A leucine on a β-strand, set between polar neighbours in the sequence, marks the binding site on the Mrr domain-containing type IV restriction endonuclease protein of Sulfurovum sp. AS07-7. The binder is a 124-residue nanobody. All structures and binding outcomes here are predictions from a modelled interface, not measurements.

Target sequence: MKELVELLAKKGIVFKSLKSIDASKLKSRKKIDIYIGVDLKNSYCALFQIYKKSRFIKKDANEVVELVQRLETFNESKIKFRYIIIKSPICSKAKLFLEENDFKVVEKIDAVS

Starting nanobody: QVQLQESGGGLVQAGGSLRLSCTVSGRISIVNTGGWFRQAAGKGREFVAAMENVYGNTYHTDSVKGRFTISKDSAKNTMYLQMNSLKPEDTAVYYCAHSNEYDVDNIAGIFDNWGQGTQVTVSS

This is the structural model for those sequences.
Amino acid sequence: MKELVELLAKKGIVFKSLKSIDASKLKSRKKIDIYIGVDLKNSYCALFQIYKKSRFIKKDANEVVELVQRLETFNESKIKFRYIIIKSPICSKAKLFLEENDFKVVEKIDAVS
Amino acid sequence: QVQLQESGGGLVQAGGSLRLSCTVSGRISIVNTGGWFRQAAGKGREFVAAMENVYGNTYHTDSVKGRFTISKDSAKNTMYLQMNSLKPEDTAVYYCAHSNEYDVDNIAGIFDNWGQGTQVTVSS
């Protein structure tokens, strides 16, 4: 998650608040880090980190899109920006599906350590 | 659940220095904020300093700016408050605090985990 926040800062995207949301509160048992953020323009953002080591496929992308919808209900707000970091290989159809649902996908982070 | 343990309090003469330590254990989110508060006898608990780990910003209440410095050692999960140029009005019980959140507009209001407190007494 820190890696995603640092990469977004290099692109001029800075958060004035970040709050961790347990996946269990969204009725999910997946190993996923979920944050709600507010950027400097007061827009709500969702940040996801995927810990899956196997290939990220379209089924996984469907589950993430469902999670952001549950997050909007939980937070009682529209999530204007959606960011996801995936360290495993990603299927092209899964990536396209996320992008069609307004996700910015981060696939590889150099100097991860 | 996060647990906090303060140490380093004591009696010190005005103009002296003291370093408080707070060891943090338990489930610490990658996004977190550490803080120090104090409560003088007969007064409410007041914010002293905070440090967030997202961008590395620190915050100090005006009465301690330039005298107190918050810092941390991430390898030891330990947060510090270096207190220099101490004054009798700094006499209080000092509490460390922790949050698994970051909020620049409410930096003093996000804390939900507290230590037991350590007494700092500054003599004239």

Numbering is sequential along each chain. The leucine is target L18, and the binder's CDR3 loop pairs with its strand through backbone hydrogen bonds, while CDR1 and CDR2 pack alongside. Each variant is compared with the parent sequence, the best design up to that point.

## Y55K in CDR2

According to the structural model, Y55K greatly decreases binding. The binder's tyrosine rests against target V5 and V14 and hydrogen-bonds to the backbone of F15. With lysine, no reliable complex emerges. A flexible, charged chain is probably a poor substitute for a ring on this nonpolar patch.

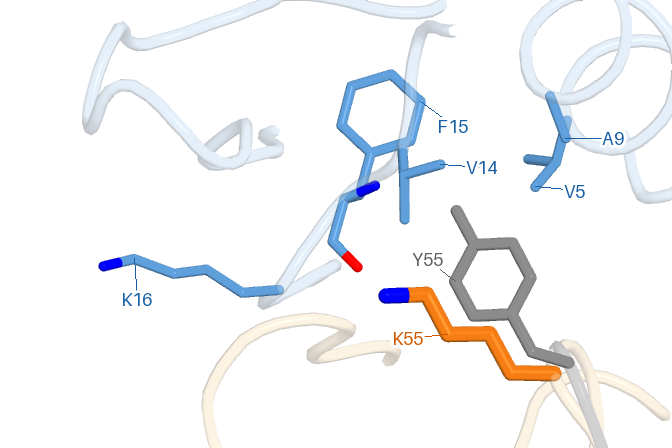
Y55K laid onto the parent's pose near target V5, V14 and F15, with the old side chain gray, the new one orange and target residues blue. Throughout, dashed lines are the polar contacts of just the one model drawn; a bond that most other predictions lack is treated as absent in the text.

## V54I in CDR2

The V54I variant is predicted to bind about as tightly as the parent sequence. Valine touches target L18, whereas isoleucine leans on the helix residue K2. The extra carbon seems to trade one contact for another, and valine stays.

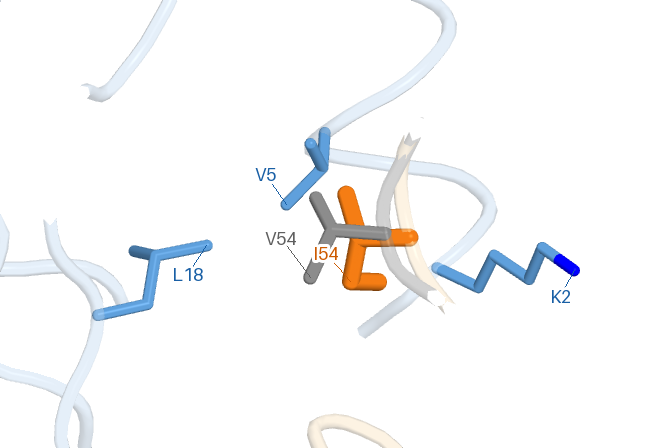
V54I beside target K2, V5 and L18.

## V104I in CDR3

Adding V104I to the binder should make little difference to binding. Both residues lie against target K16 and share a backbone hydrogen bond with it. That bond involves no side-chain atoms, which may explain the tie. Valine is retained.

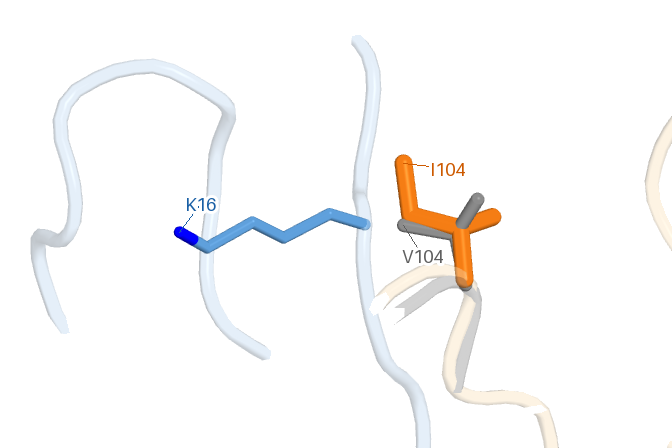
V104I next to target K16.

## Y55N+Y102R in CDR2 and CDR3

With Y55N+Y102R in place, the modelled binder falls far short of the parent sequence. Binder Y55 normally covers target V5 and V14, while Y102 lies along K16 and S17 and pairs with the backbone of L18. The variant cannot be placed with confidence. Lost aromatic packing is a plausible cause, though the replacements cannot be judged separately.

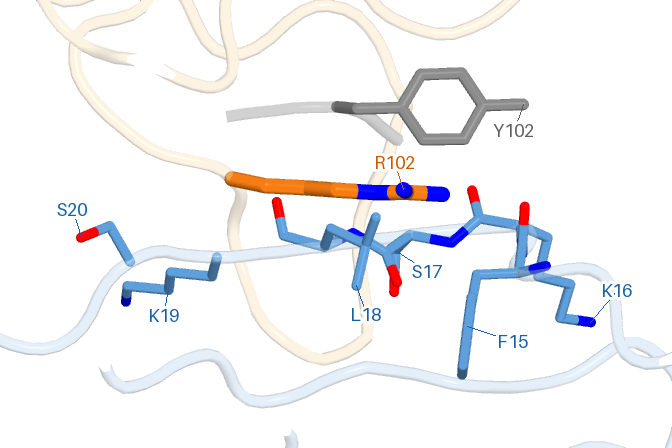
Y102R laid onto the parent's pose along target K16, S17 and L18.

## E101Q in CDR3

Against the parent sequence, E101Q likely ties on predicted binding. Glutamine rests on target K19 as glutamate does, suggesting that the negative charge contributes little. A salt bridge also appears between binder R27 and target D22, without net benefit, and E101 stays.

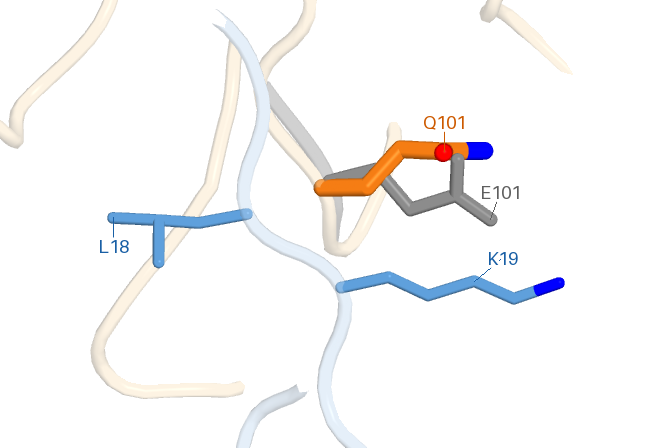
E101Q beside target L18 and K19.

## S29T in CDR1

S29T is expected to leave binding essentially as is. Serine and threonine both merely graze target S20 and Y35, so the added methyl group apparently finds little to bury. It is not kept.

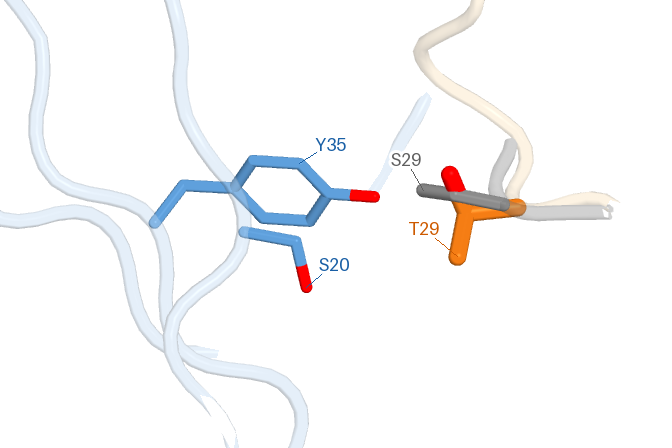
S29T near target S20 and Y35.

## V31I in CDR1

According to the structural model, V31I increases binding. Isoleucine keeps valine's contacts with target L18 and Y35, and binder Y102 now also presses against L18. The larger aliphatic group may fit this hydrophobic surface more closely. V31I enters the parent sequence.

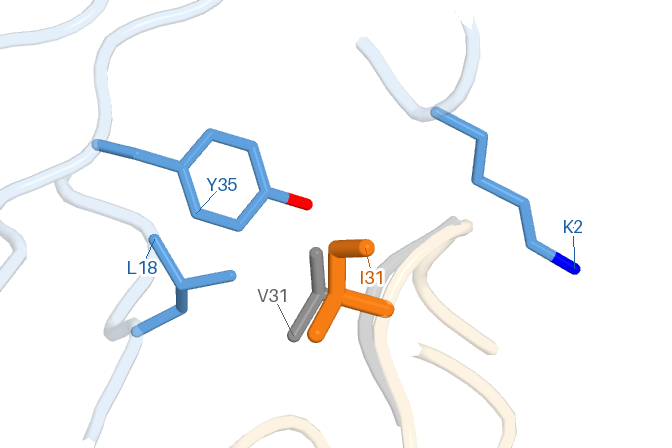
V31I with target K2, L18 and Y35.

## Y102E in CDR3

The Y102E variant is predicted to bind far less tightly than the parent sequence. Tyrosine spans target K16, S17 and L18, whereas glutamate yields no dependable binding geometry. Despite the nearby lysines, a negative charge apparently cannot replace the ring's packing.

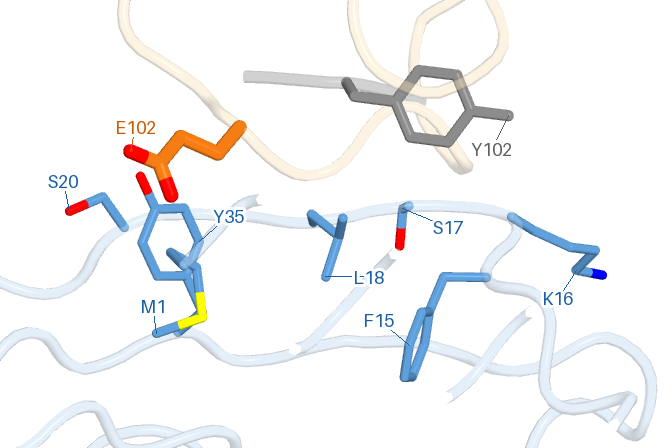
Y102E laid onto the parent's pose near target K16, S17 and L18.

## E52D in CDR2

Adding E52D should leave binding much the same. Neither acid makes lasting contact with the target. The adjacent binder residue N53 gains a hydrogen bond to target K2, but no advantage follows, and E52 remains.

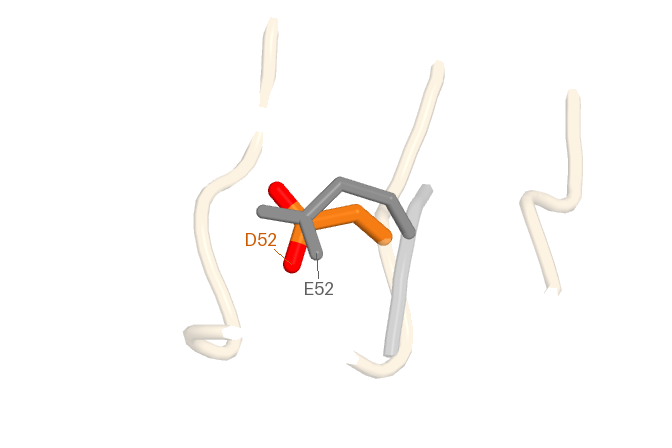
E52D, with no target residue close enough to be drawn.

## Y102Q+V104Y in CDR3

With Y102Q+V104Y, the modelled binder appears much weaker than the parent sequence. The original residues pair with the backbone of target L18 and K16, respectively, and the variant finds no convincing fit. The result for Y102E casts suspicion on the loss of Y102, but this pair isolates neither replacement.

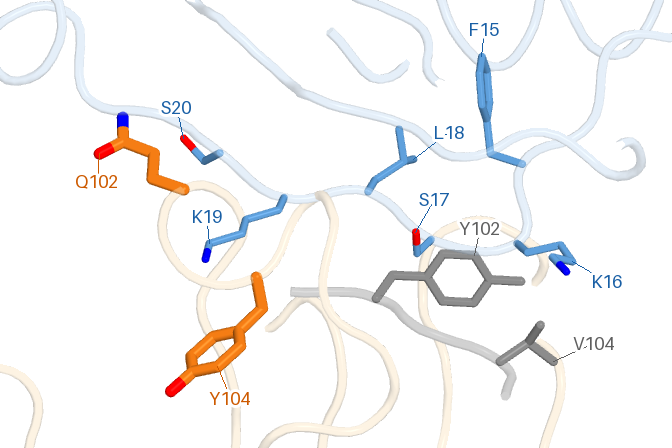
Y102Q+V104Y laid onto the parent's pose along target F15 through S20.

## Y55M+Y102I in CDR2 and CDR3

Against the parent sequence, Y55M+Y102I likely loses heavily on predicted binding. The tyrosines contact the target's V5 and V14 patch and its strand, and without them the binder's placement is uncertain. Both new residues are nonpolar, so hydrophobicity alone seems insufficient at one or both positions.

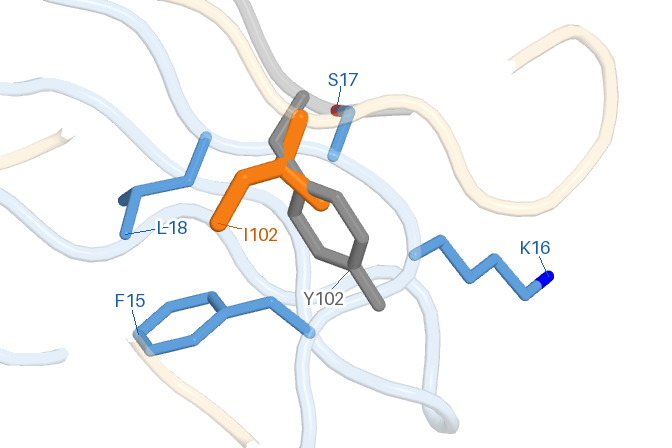
Y102I beside target F15, K16, S17 and L18.

## D103L in CDR3

D103L is expected to weaken binding sharply. Aspartate sits against target S17, between the binder residues that pair with the strand, and leucine gives no trustworthy complex. A small polar residue may suit the serine or support the loop's shape, but this modest contact does not explain so large a loss.

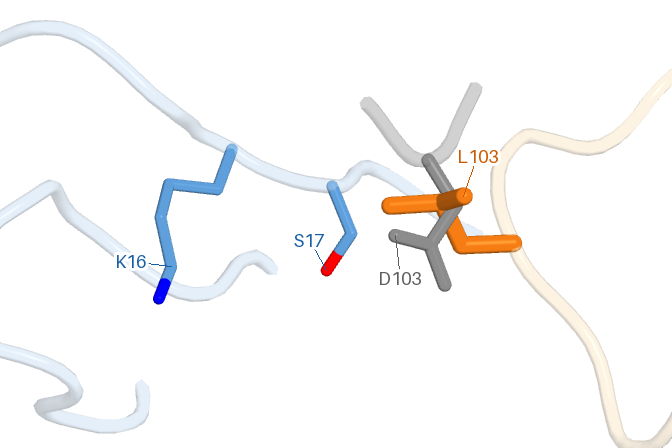
D103L laid onto the parent's pose beside target K16 and S17.

## V104A in CDR3

According to the structural model, V104A leaves binding largely unaffected. Alanine gives up the packing against target K16 but preserves the backbone hydrogen bond. Together with V104I, this suggests that the main chain matters most here. The parent sequence is unchanged.

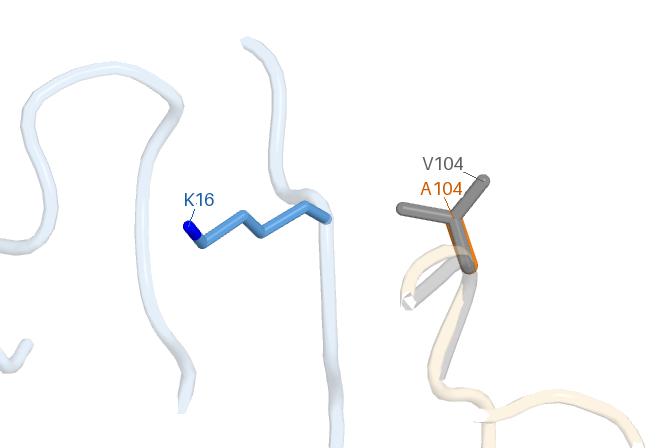
V104A next to target K16.

## N53W in CDR2

The N53W variant is predicted to bind less tightly than the parent sequence. Asparagine lies against target K2 and hydrogen-bonds to it through the binder's backbone. Tryptophan only brushes K2, and binder Y102 loses its packing against target L18. The bulky ring may nudge the binder out of position.

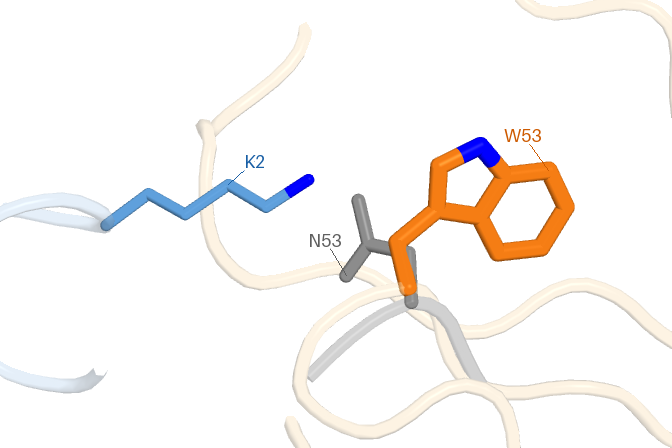
N53W near target K2.

## E101D+Y102W in CDR3

With E101D+Y102W in place, the modelled binder appears to underperform the parent sequence. Aspartate still touches target K19 and adds a hydrogen bond to the backbone of S20. Tryptophan keeps the tyrosine's contacts and also reaches target F15. These added contacts do not explain the decline, and neither replacement is kept.

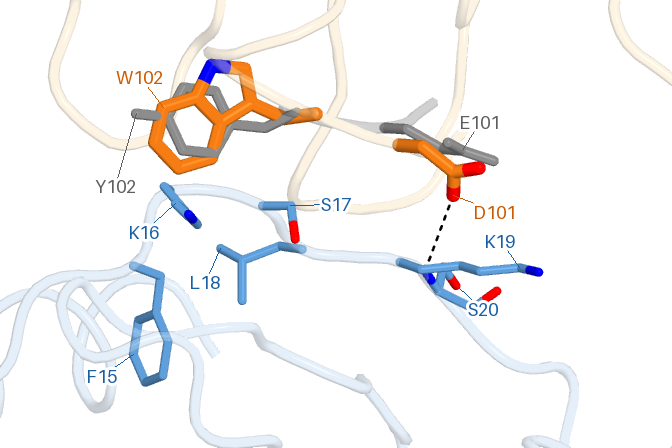
E101D+Y102W along target F15 through S20.

## N32L+V104Y in CDR1 and CDR3

Against the parent sequence, N32L+V104Y likely wins on predicted binding. Binder N32 has no persistent partner, whereas leucine settles against target L18, K19, S20 and Y35. Y104 retains valine's packing and backbone bond with target K16.

The surrounding interface rearranges. Binder V54 reaches target V5, and binder N100 hydrogen-bonds to the backbone of S20, while binder I30 leaves K2 and I31 leaves L18 and Y35. Leucine thus seems to take over the hydrophobic patch from I31. That is a plausible source of the gain, although neither replacement is tested alone. Both are carried forward.

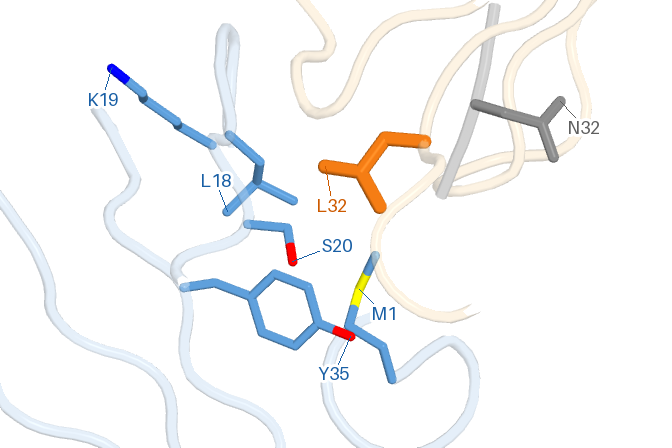
N32L among target L18, K19, S20 and Y35.

## I30L in CDR1

I30L is expected to improve binding. Isoleucine only skims target S20, whereas leucine rests against S20 and D22 and makes a backbone hydrogen bond to S20. The two residues are isomers, so shape is the likely cause: moving the branch away from the main chain may let the loop approach more closely. The replacement is kept.

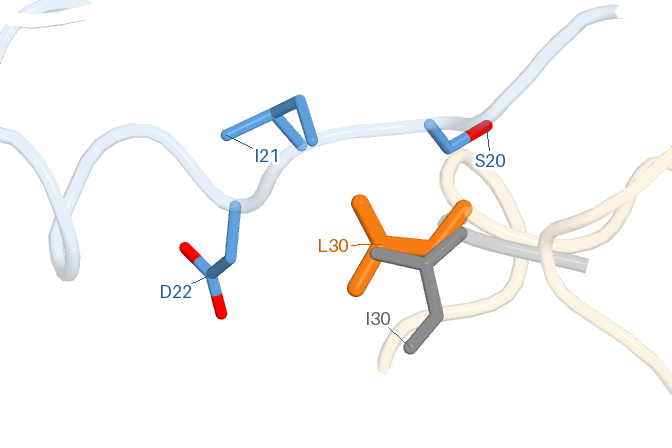
I30L beside target S20, I21 and D22.

## The resulting interface

The best design carries I30L+V31I+N32L+V104Y. Its interface is modelled with confidence, and it is predicted to bind far better than the starting nanobody.

Final sequence: QVQLQESGGGLVQAGGSLRLSCTVSGRISLILTGGWFRQAAGKGREFVAAMENVYGNTYHTDSVKGRFTISKDSAKNTMYLQMNSLKPEDTAVYYCAHSNEYDYDNIAGIFDNWGQGTQVTVSS

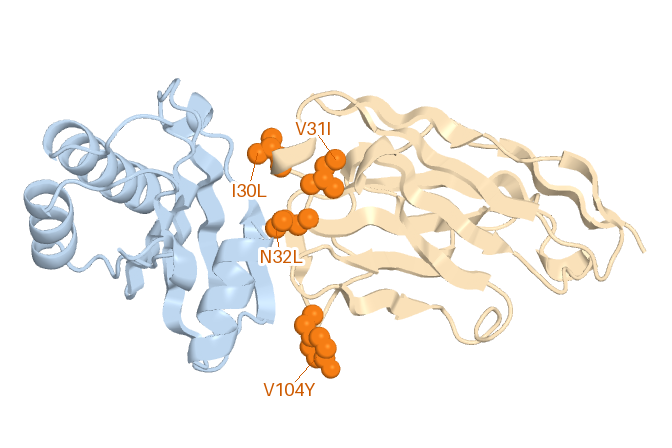
The whole final complex, with the target pale blue, the binder pale orange and the side chains that differ from the start as orange spheres.

The predictions favor a binder that follows the target's strand backbone to backbone, with binder N100, Y102 and Y104 paired to target S20, L18 and K16. Along this stretch they favor tyrosine at 102 and aspartate over leucine at 103. Position 101 accepts glutamate or glutamine against target K19, and position 104 tolerates side chains from alanine to tyrosine.

Around the strand, the favored design places binder L32 on target L18 and Y35, and L30 against S20 and D22, where binder R27 adds a salt bridge to D22. In CDR2, a branched aliphatic residue suits position 54, and tyrosine suits position 55, packing against target V5 and bonding to the backbone of F15.

The predictions argue against charged replacements for Y55 or Y102, against removing both rings together, and against tryptophan at 53. They favor keeping these tyrosines and the strand pairing intact while fitting aliphatic side chains in CDR1 to the surface around target L18, S20 and Y35.